Biochemist: The target is large ribosomal RNA subunit accumulation protein YceD, from Chromatiaceae.

Its sequence, possibly a single domain, is: MFDTLPDRLDFWRAVSGGASFRGELALTELPRLCSLLERPHGVVRFELNFGRDAGGRGVVQGTLEAVLSLQCQRCLEAVEHPVSAKLAMAAVADLNEVDRLPEGFDPLLLEDRFVCPRDLIEDELLLALPLIPRHSSRACLDADLLSDGAVDGEAGGGPFAVLADWRQPHSH

The starting minibinder is: GESARAALLAIFRYILKRFRQLAEIAKDSPSFRARLAHRLQKMFDEFFKGFDDDDEDARIVKPVLKSFAEQIIEELRQ

The two are predicted to dock like this:
């Protein structure tokens, strides 16, 4: 039987109790991820475990398995991309503590004592997206990416043109 | 050579595209911004390990790319 994830979880109570959650979420329940998917069909299978590391710091660790429908960057058609991700986060009270994290852990910024487990899962899947989604090279042999040899001469600003676009105003 | 420079710049261009997507998603979540900054820092560190400092083209572009990477991380760490 799969566990139902609470919308809001007291992190320190979960840590103290050694809470564990195993189950599935429909990808349609993860709207931020869906904004980047070609089709939001399927589920993520998850396991999350709350506890402490050897130094007593509160952590959440787990595994995520999903198949994400992404747009192939060669042929622009859908590609089904399997994801197998490990989640490892350690609680921090503020950003000054990020440099002191255990090796292999991401910061879990706790402004209060509550977390949304769906957000932790969704964030990990967002971070697990391949940089350049593509079919295997043979599946997209007629894609226009094979003509990339001339790409550096087309930008008009040379190879650094992408850096100029990057500097667009940042609102916060 | 030149093909190595082009490959590095193309990879960095995709990193910037992904950053823009995720930064927009993260704009209302301080927790995700902190996580994104941490993960992006690791991605930049691995990207810059791939530079061949004996390659003149890589030597020319590396400082510029590092400067922009540092700006991205600083903006996320607010």
């Amino acid at each position: 039987m799969f566990d139902t994830l609470p919308d809001r979880l007291d992190f320190w109570r979960a840590v103290s109790g050694g809470a564990s959650f195993r189950g599935e979420l429909a990808l349609t329940e993860l709207p931020r991820l869906c904004s980047l998917l070609e089709r939001p069909h399927g589920v993520v299978r998850f396991e999350l475990n709350f506890g402490r590391d050897a130094g007593g710091r509160g952590v959440v660790q787990g595994t995520l398995e999903a198949v994400l429908s992404l747009q192939c960057q060669r042929c622009l058609e859908a590609v089904e991309h399997p994801v197998s991700a490990k989640l490892a986060m350690a609680a921090v009270a503020d950003l000054n503590e990020v440099d002191r994290l255990p090796e292999g852990f991401d910061p879990l910024l706790l402004e209060d004592r509550f977390v949304c487990p769906r957000d932790l899962i969704e964030d990990e899947l967002l971070l697990a997206l391949p940089l350049i989604p593509r079919h295997s090279s043979r599946a997209c042999l007629d894609a226009d990416l094979l003509s990339d040899g001339a790409v550096d001469g087309e930008a008009g600003g040379g190879p650094f043109a992408v850096l100029a676009d990057w500097r667009q105003p940042h609102s916060h | 050579g030149e093909s190595a420079r082009a490959a590095l710049l193309a990879i960095f261009r995709y990193i910037l595209k992904r950053f823009r997507q995720l930064a927009e998603i993260a704009k209302d979540s301080p927790s995700f911004r902190a996580r994104l900054a941490h993960r992006l820092q690791k991605m930049f560190d691995e990207f810059f390990k791939g530079f061949d400092d004996d390659d003149e083209d890589a030597r020319i572009v590396k400082p510029v790319l590092k400067s922009f990477a540092e700006q991205i991380i600083e903006e996320l760490r607010q």

Every structure and change in binding we discuss is predicted, not measured.

What do the binder substitutions I25E and E75S do in round one?

Structural biologist: I25, in helix 1, rests against the target's R32, L36 and L126, while E75, in helix 3, has no stable contact. The pair is predicted to weaken binding greatly. The pose shifts and E25 keeps only R32, so a carboxylate probably suits the two leucines poorly.

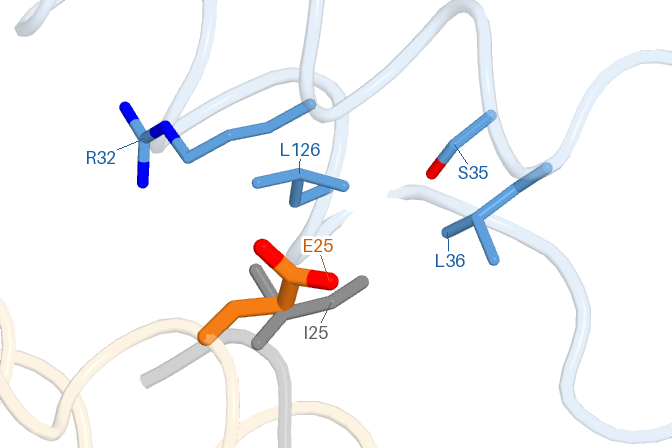
I25E near the target's R32, L36 and L126, with the old side chain gray, the new one orange and target residues blue. These views use one predicted model apiece and draw its polar contacts as dashes; a bond that most other predictions lack is treated as absent in the text.

Biochemist: What about R13E with P30V?

Structural biologist: R13 grazes the target's V151, and P30, early in helix 2, brushes its L109 and E111. The variant is inferior by the score. V30 settles against L109, but E13 makes no lasting contact, the pose moves and the binder's Y14 leaves the target's L131. Either substitution could be responsible.

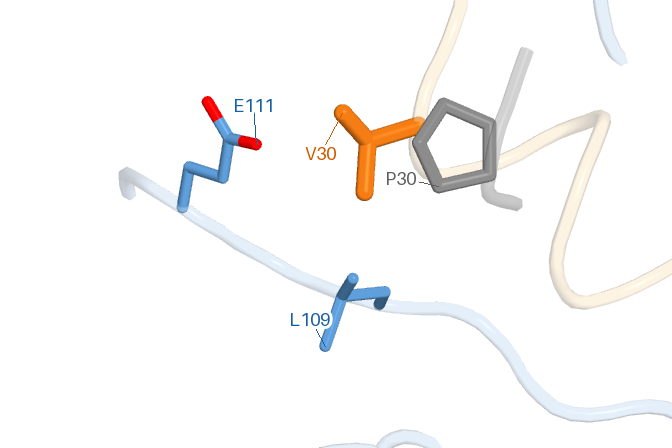
P30V beside the target's L109 and E111.

Biochemist: And A4E with G50R?

Structural biologist: Neither A4 in helix 1 nor G50 at the end of helix 2 steadily touches the target. Together the substitutions are predicted to strengthen binding, and both enter the parent sequence. R50 hydrogen-bonds to the backbone of the target's L163, and E4 skims W166 and R167. In the shifted pose, the binder's F19 meets F160 and its S31 bonds to the L109 backbone. The broader footprint may explain the gain.

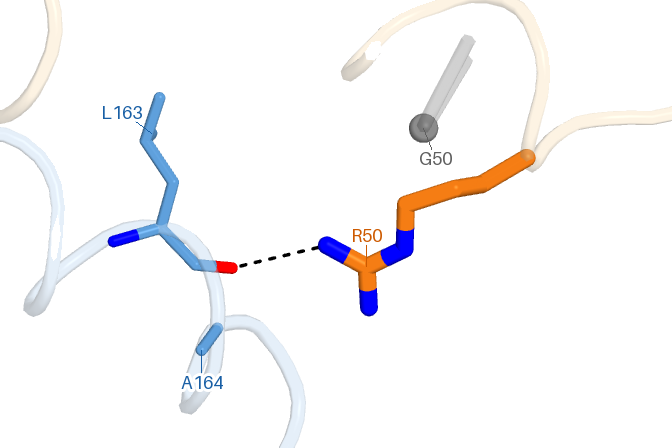
G50R near the target's L163 and A164, with the old binder laid onto the new pose.

Biochemist: How does that parent take R18Q and E46R?

Structural biologist: R18, in helix 1, hydrogen-bonds to the backbone of the target's L129 and P130 and lies against L131. E46 has no steady partner. This design is far inferior by the score. Q18 only grazes L131, R46 finds nothing, and the pose shifts. Glutamine is shorter, with fewer hydrogen-bond donors, and probably holds that loop less well.

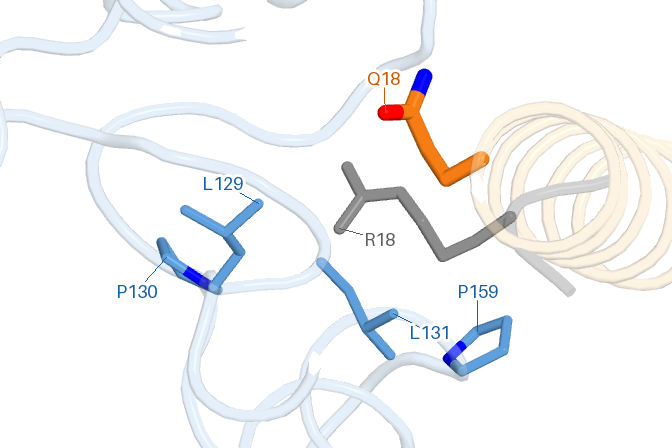
R18Q with the target's L129, P130 and L131.

Biochemist: Round five brings R35A and H38Y, both in helix 2.

Structural biologist: R35 forms salt bridges with the target's D106 and E124 and leans on M89 and L127. H38 touches V98, D106 and P107 and bonds to the F105 backbone. Binding is predicted to weaken sharply. A35 has no charge and little reach, while Y38 adds contact with L101 but gives up the hydrogen bond. Both losses may matter.

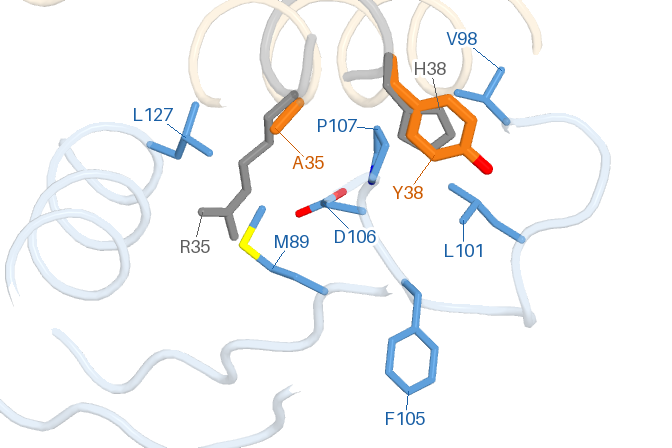
R35A and H38Y among the target's M89, V98, F105, D106 and L127.

Biochemist: What comes of A7W with I25T?

Structural biologist: A7, in helix 1, lightly touches the target's W166, and I25 sits against its R32, L36 and L126. The result is much inferior by the score. W7 reaches D165 and W166, but T25 keeps only faint contact with R32 and L126. Both polar replacements at 25 lose L36, suggesting a need for hydrophobic bulk, though neither is tested alone.

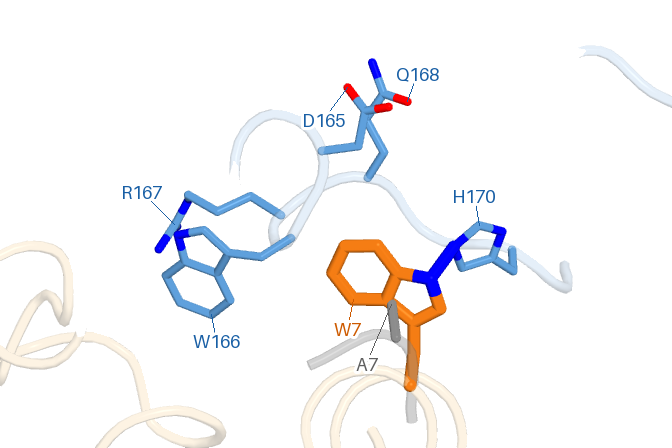
A7W near the target's D165 and W166.

Biochemist: And A34L with D55A?

Structural biologist: A34, in helix 2, contacts the target's L109, and D55, in the following loop, forms a salt bridge with its R167. The prediction is weaker binding. L34 trades L109 for L95, V98 and P107, while A55 loses the bridge. The extra nonpolar contact may not repay the lost charge pair.

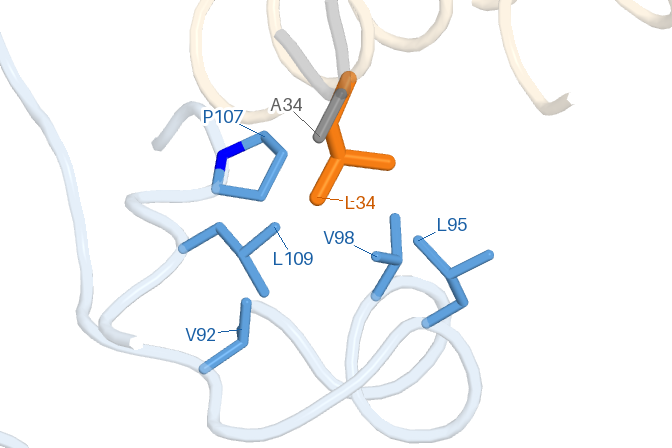
A34L among the target's L95, V98, P107 and L109.

Biochemist: How do F12H and F47M fare?

Structural biologist: F12 in helix 1 and F47 in helix 2 both touch the target's L163, and F47 also meets W166. By the score, the variant is inferior by a wide margin. H12 loses its contact, M47 touches F160 instead, and the binder's I15 leaves F160 and L163. The two phenyl rings probably support a shared hydrophobic cluster.

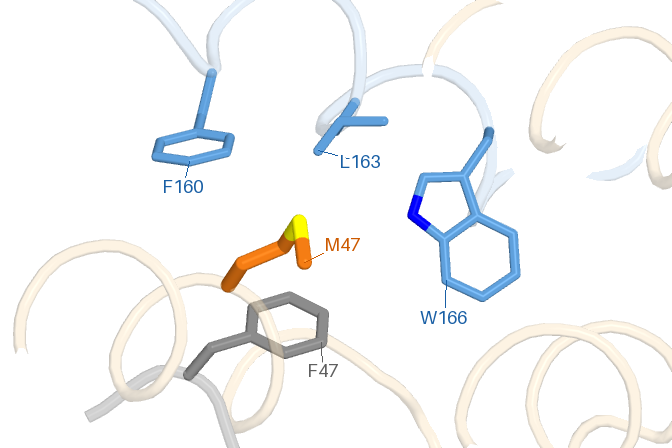
F47M with the target's F160, L163 and W166.

Biochemist: What about L8Y with R39F?

Structural biologist: L8, in helix 1, lies against the target's W166, and R39, in helix 2, forms salt bridges with its D106 and E124. Predicted binding is about unchanged, and the parent stays. The pose shifts, Y8 has no steady contact, and F39 swaps the bridges for contact with L127. The contacts don't explain why these losses cost so little.

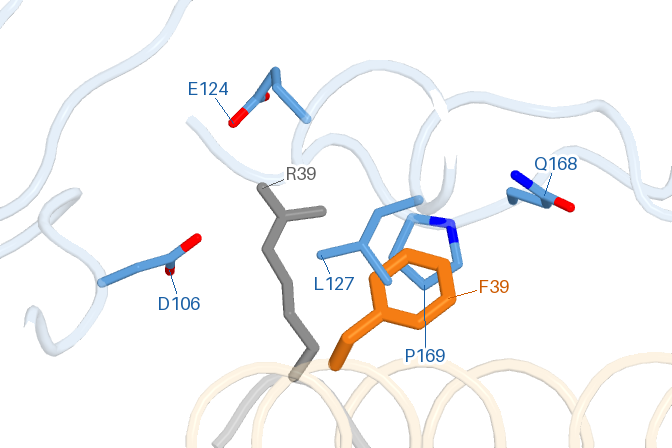
R39F near the target's D106, E124 and L127.

Biochemist: Round ten pairs R35K with K49G.

Structural biologist: R35 bridges to the target's D106 and E124 and touches M89 and L127, whereas K49, late in helix 2, has no stable partner. This design is superior by the score and becomes the parent sequence. K35 keeps those neighbours but bridges only to E124, and G49 contacts nothing. The binder's F19, L36 and R39 now reach L127. Slimmer lysine may permit closer packing while retaining the charge, although G49 could contribute.

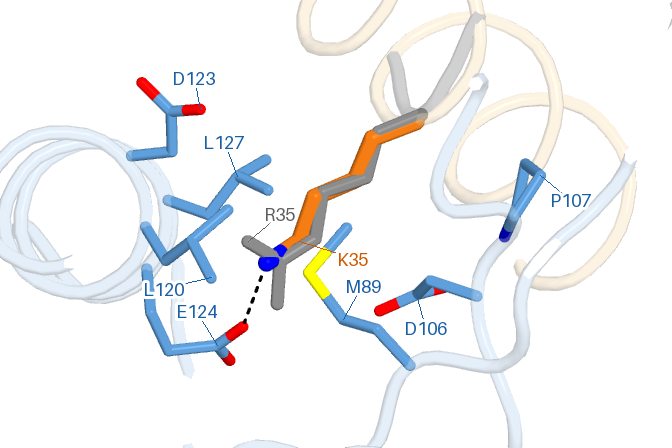
R35K among the target's M89, D106, E124 and L127.

Biochemist: What happens with R18Q and K27R?

Structural biologist: R18 still holds the target's L129 and P130 backbone and touches L131, while K27, in helix 1, makes no steady contact. The pair is predicted to weaken binding. Q18 keeps L129 and L131 but loses the P130 bond, and R27 adds nothing. Both rounds with glutamine here point toward a preference for arginine.

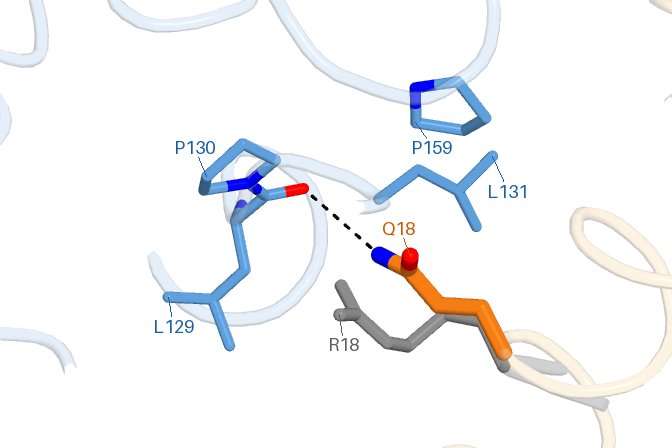
R18Q beside the target's L129, P130 and L131.

Biochemist: And L8I with F51V?

Structural biologist: L8 and the loop residue F51 both rest on the target's W166. The variant is inferior by the score. Both new side chains still reach W166, but the binder's I11 and F12 lose L163, and its I15 loses F160. Beta branching or the smaller residue at 51 may disturb the surrounding cluster.

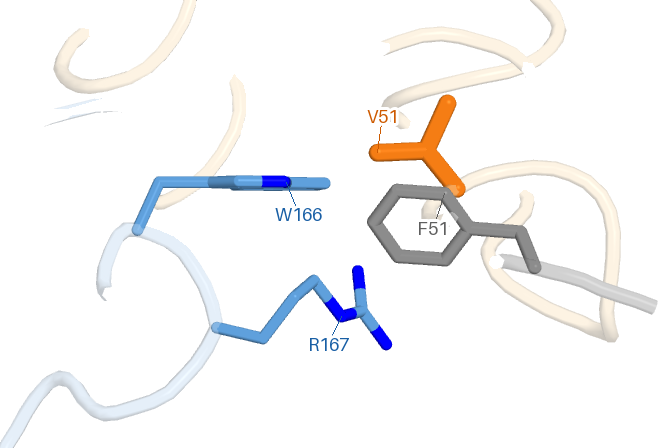
F51V near the target's W166 and R167.

Biochemist: How about I11L with P30R?

Structural biologist: I11, in helix 1, nestles against the target's V162, L163 and W166, and P30 brushes its L109 and E111. The score is essentially level, so neither is kept. L11 preserves the same contacts, and R30 touches L109 and forms a salt bridge with E111. Such a peripheral bridge may be worth little in competition with water.

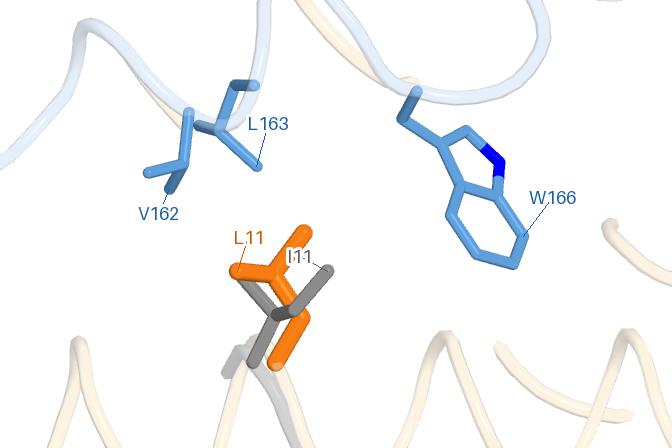
I11L with the target's V162, L163 and W166.

Biochemist: What do L40A and R77Y do?

Structural biologist: L40, in helix 2, grazes the target's F160, and R77, in helix 3, lies against its L95. They are predicted to weaken binding. The replacements keep those contacts, yet the binder's F19 and L36 lose L127. Removing leucine's bulk might loosen the binder's own core, but the contacts don't settle the cause.

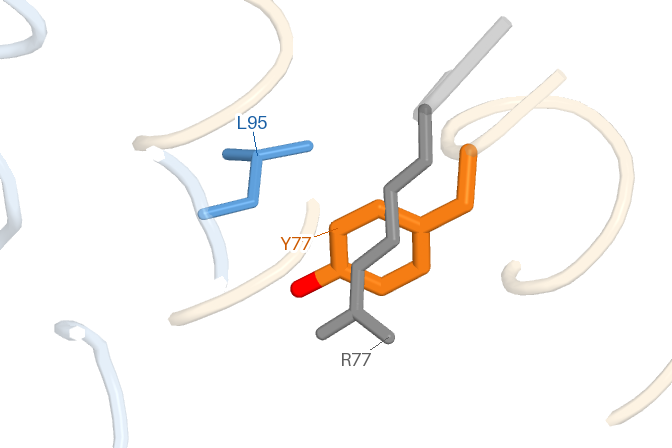
R77Y beside the target's L95.

Biochemist: And the neighbours P30H and S31V?

Structural biologist: P30 has only glancing contacts with the target's L109 and E111, while S31 touches L109 and bonds to its backbone. Predicted binding hardly changes, and the parent stands. H30 hydrogen-bonds to E111, and V31, lacking a hydroxyl, touches L108 instead. The new bond may offset the lost one.

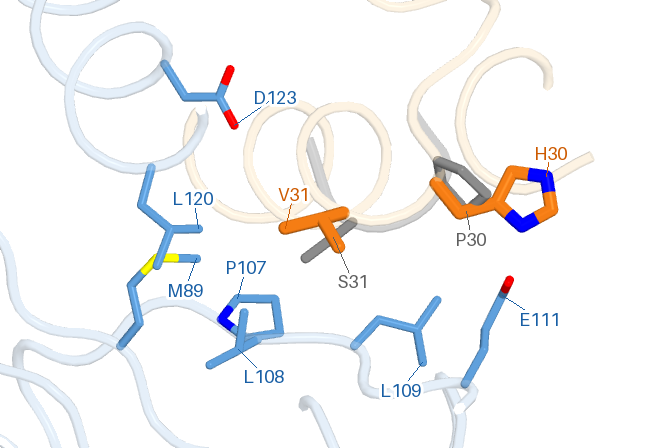
P30H and S31V near the target's L108, L109 and E111.

Biochemist: What follows from F12Y with M43K?

Structural biologist: F12 touches the target's L163, and M43, in helix 2, touches its F160. A large weakening of binding is predicted. Y12 loses its contact, as histidine did, and K43 trades F160 for W166. Helix 1 also loses contacts with F160, W166 and L129. A hydroxyl and a charge are probably unwelcome in this nonpolar cluster.

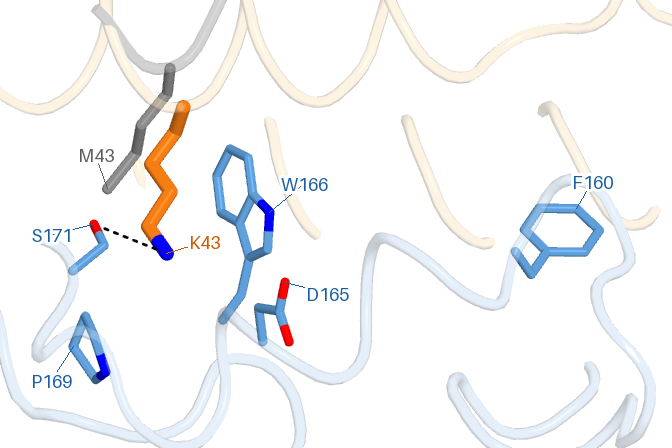
M43K near the target's F160 and W166.

Biochemist: And I11L with L22R?

Structural biologist: I11 contacts the target's V162, L163 and W166, and L22, also in helix 1, rests on its L126. The design is inferior by the score. R22 bonds to the backbone of L126, L129 and P130, while the binder's R18 loses its bonds to that loop and L11 loses contact. Since I11L appeared tolerated alongside P30R, competition between the arginines is the likelier cause.

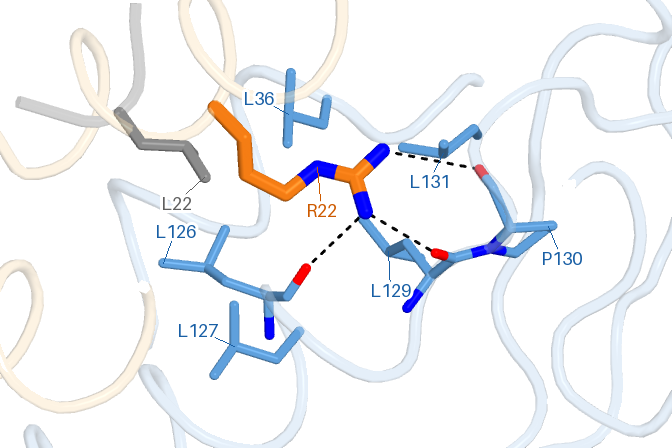
L22R with the target's L126, L129 and P130.

Biochemist: Which design is best overall?

Structural biologist: The one from round ten, carrying A4E, R35K, K49G and G50R. It is far superior to the start by the score, with a confidently predicted interface, although R50's hydrogen bond is no longer among its steady contacts.

Its sequence is: GESERAALLAIFRYILKRFRQLAEIAKDSPSFRAKLAHRLQKMFDEFFGRFDDDDEDARIVKPVLKSFAEQIIEELRQ

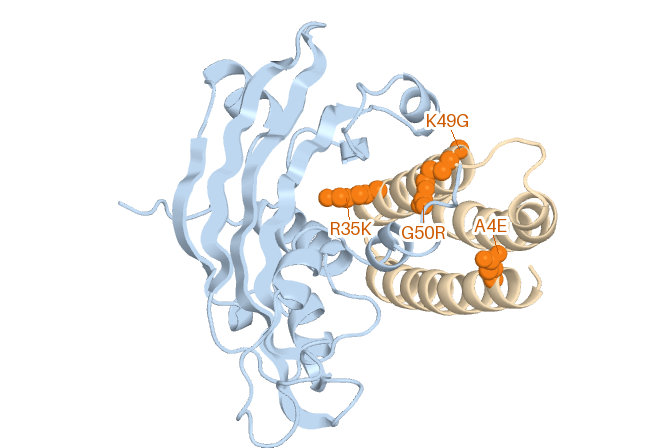
The final complex, with the target pale blue, the binder pale orange and side chains that differ from the start as orange spheres.

Biochemist: So what does this target want from a binder?

Structural biologist: The predictions favor two hydrophobic patches with polar anchors beside them. The binder's L8, I11, F12, I15, M43, F47 and F51 cover the target's stretch from F160 to W166. Its L22, I25, F32 and L36 gather around the target's L126 and L127, and F19 links the patches.

For anchors, they favor arginine at binder position 18 to hold the L129 and P130 backbone, and a long positive side chain at 35, lysine in the best design, facing E124. Histidine at 38 bonds to the F105 backbone, and aspartates at 55 and 57 pair with R167. Positions 30, 31 and 39 look more tolerant.

Because substitutions come in pairs, individual effects remain inferences. Still, the predictions argue against polar or charged residues at 12, 25 and 43, glutamine at 18, alanine at 35, and an arginine at 22 competing with R18.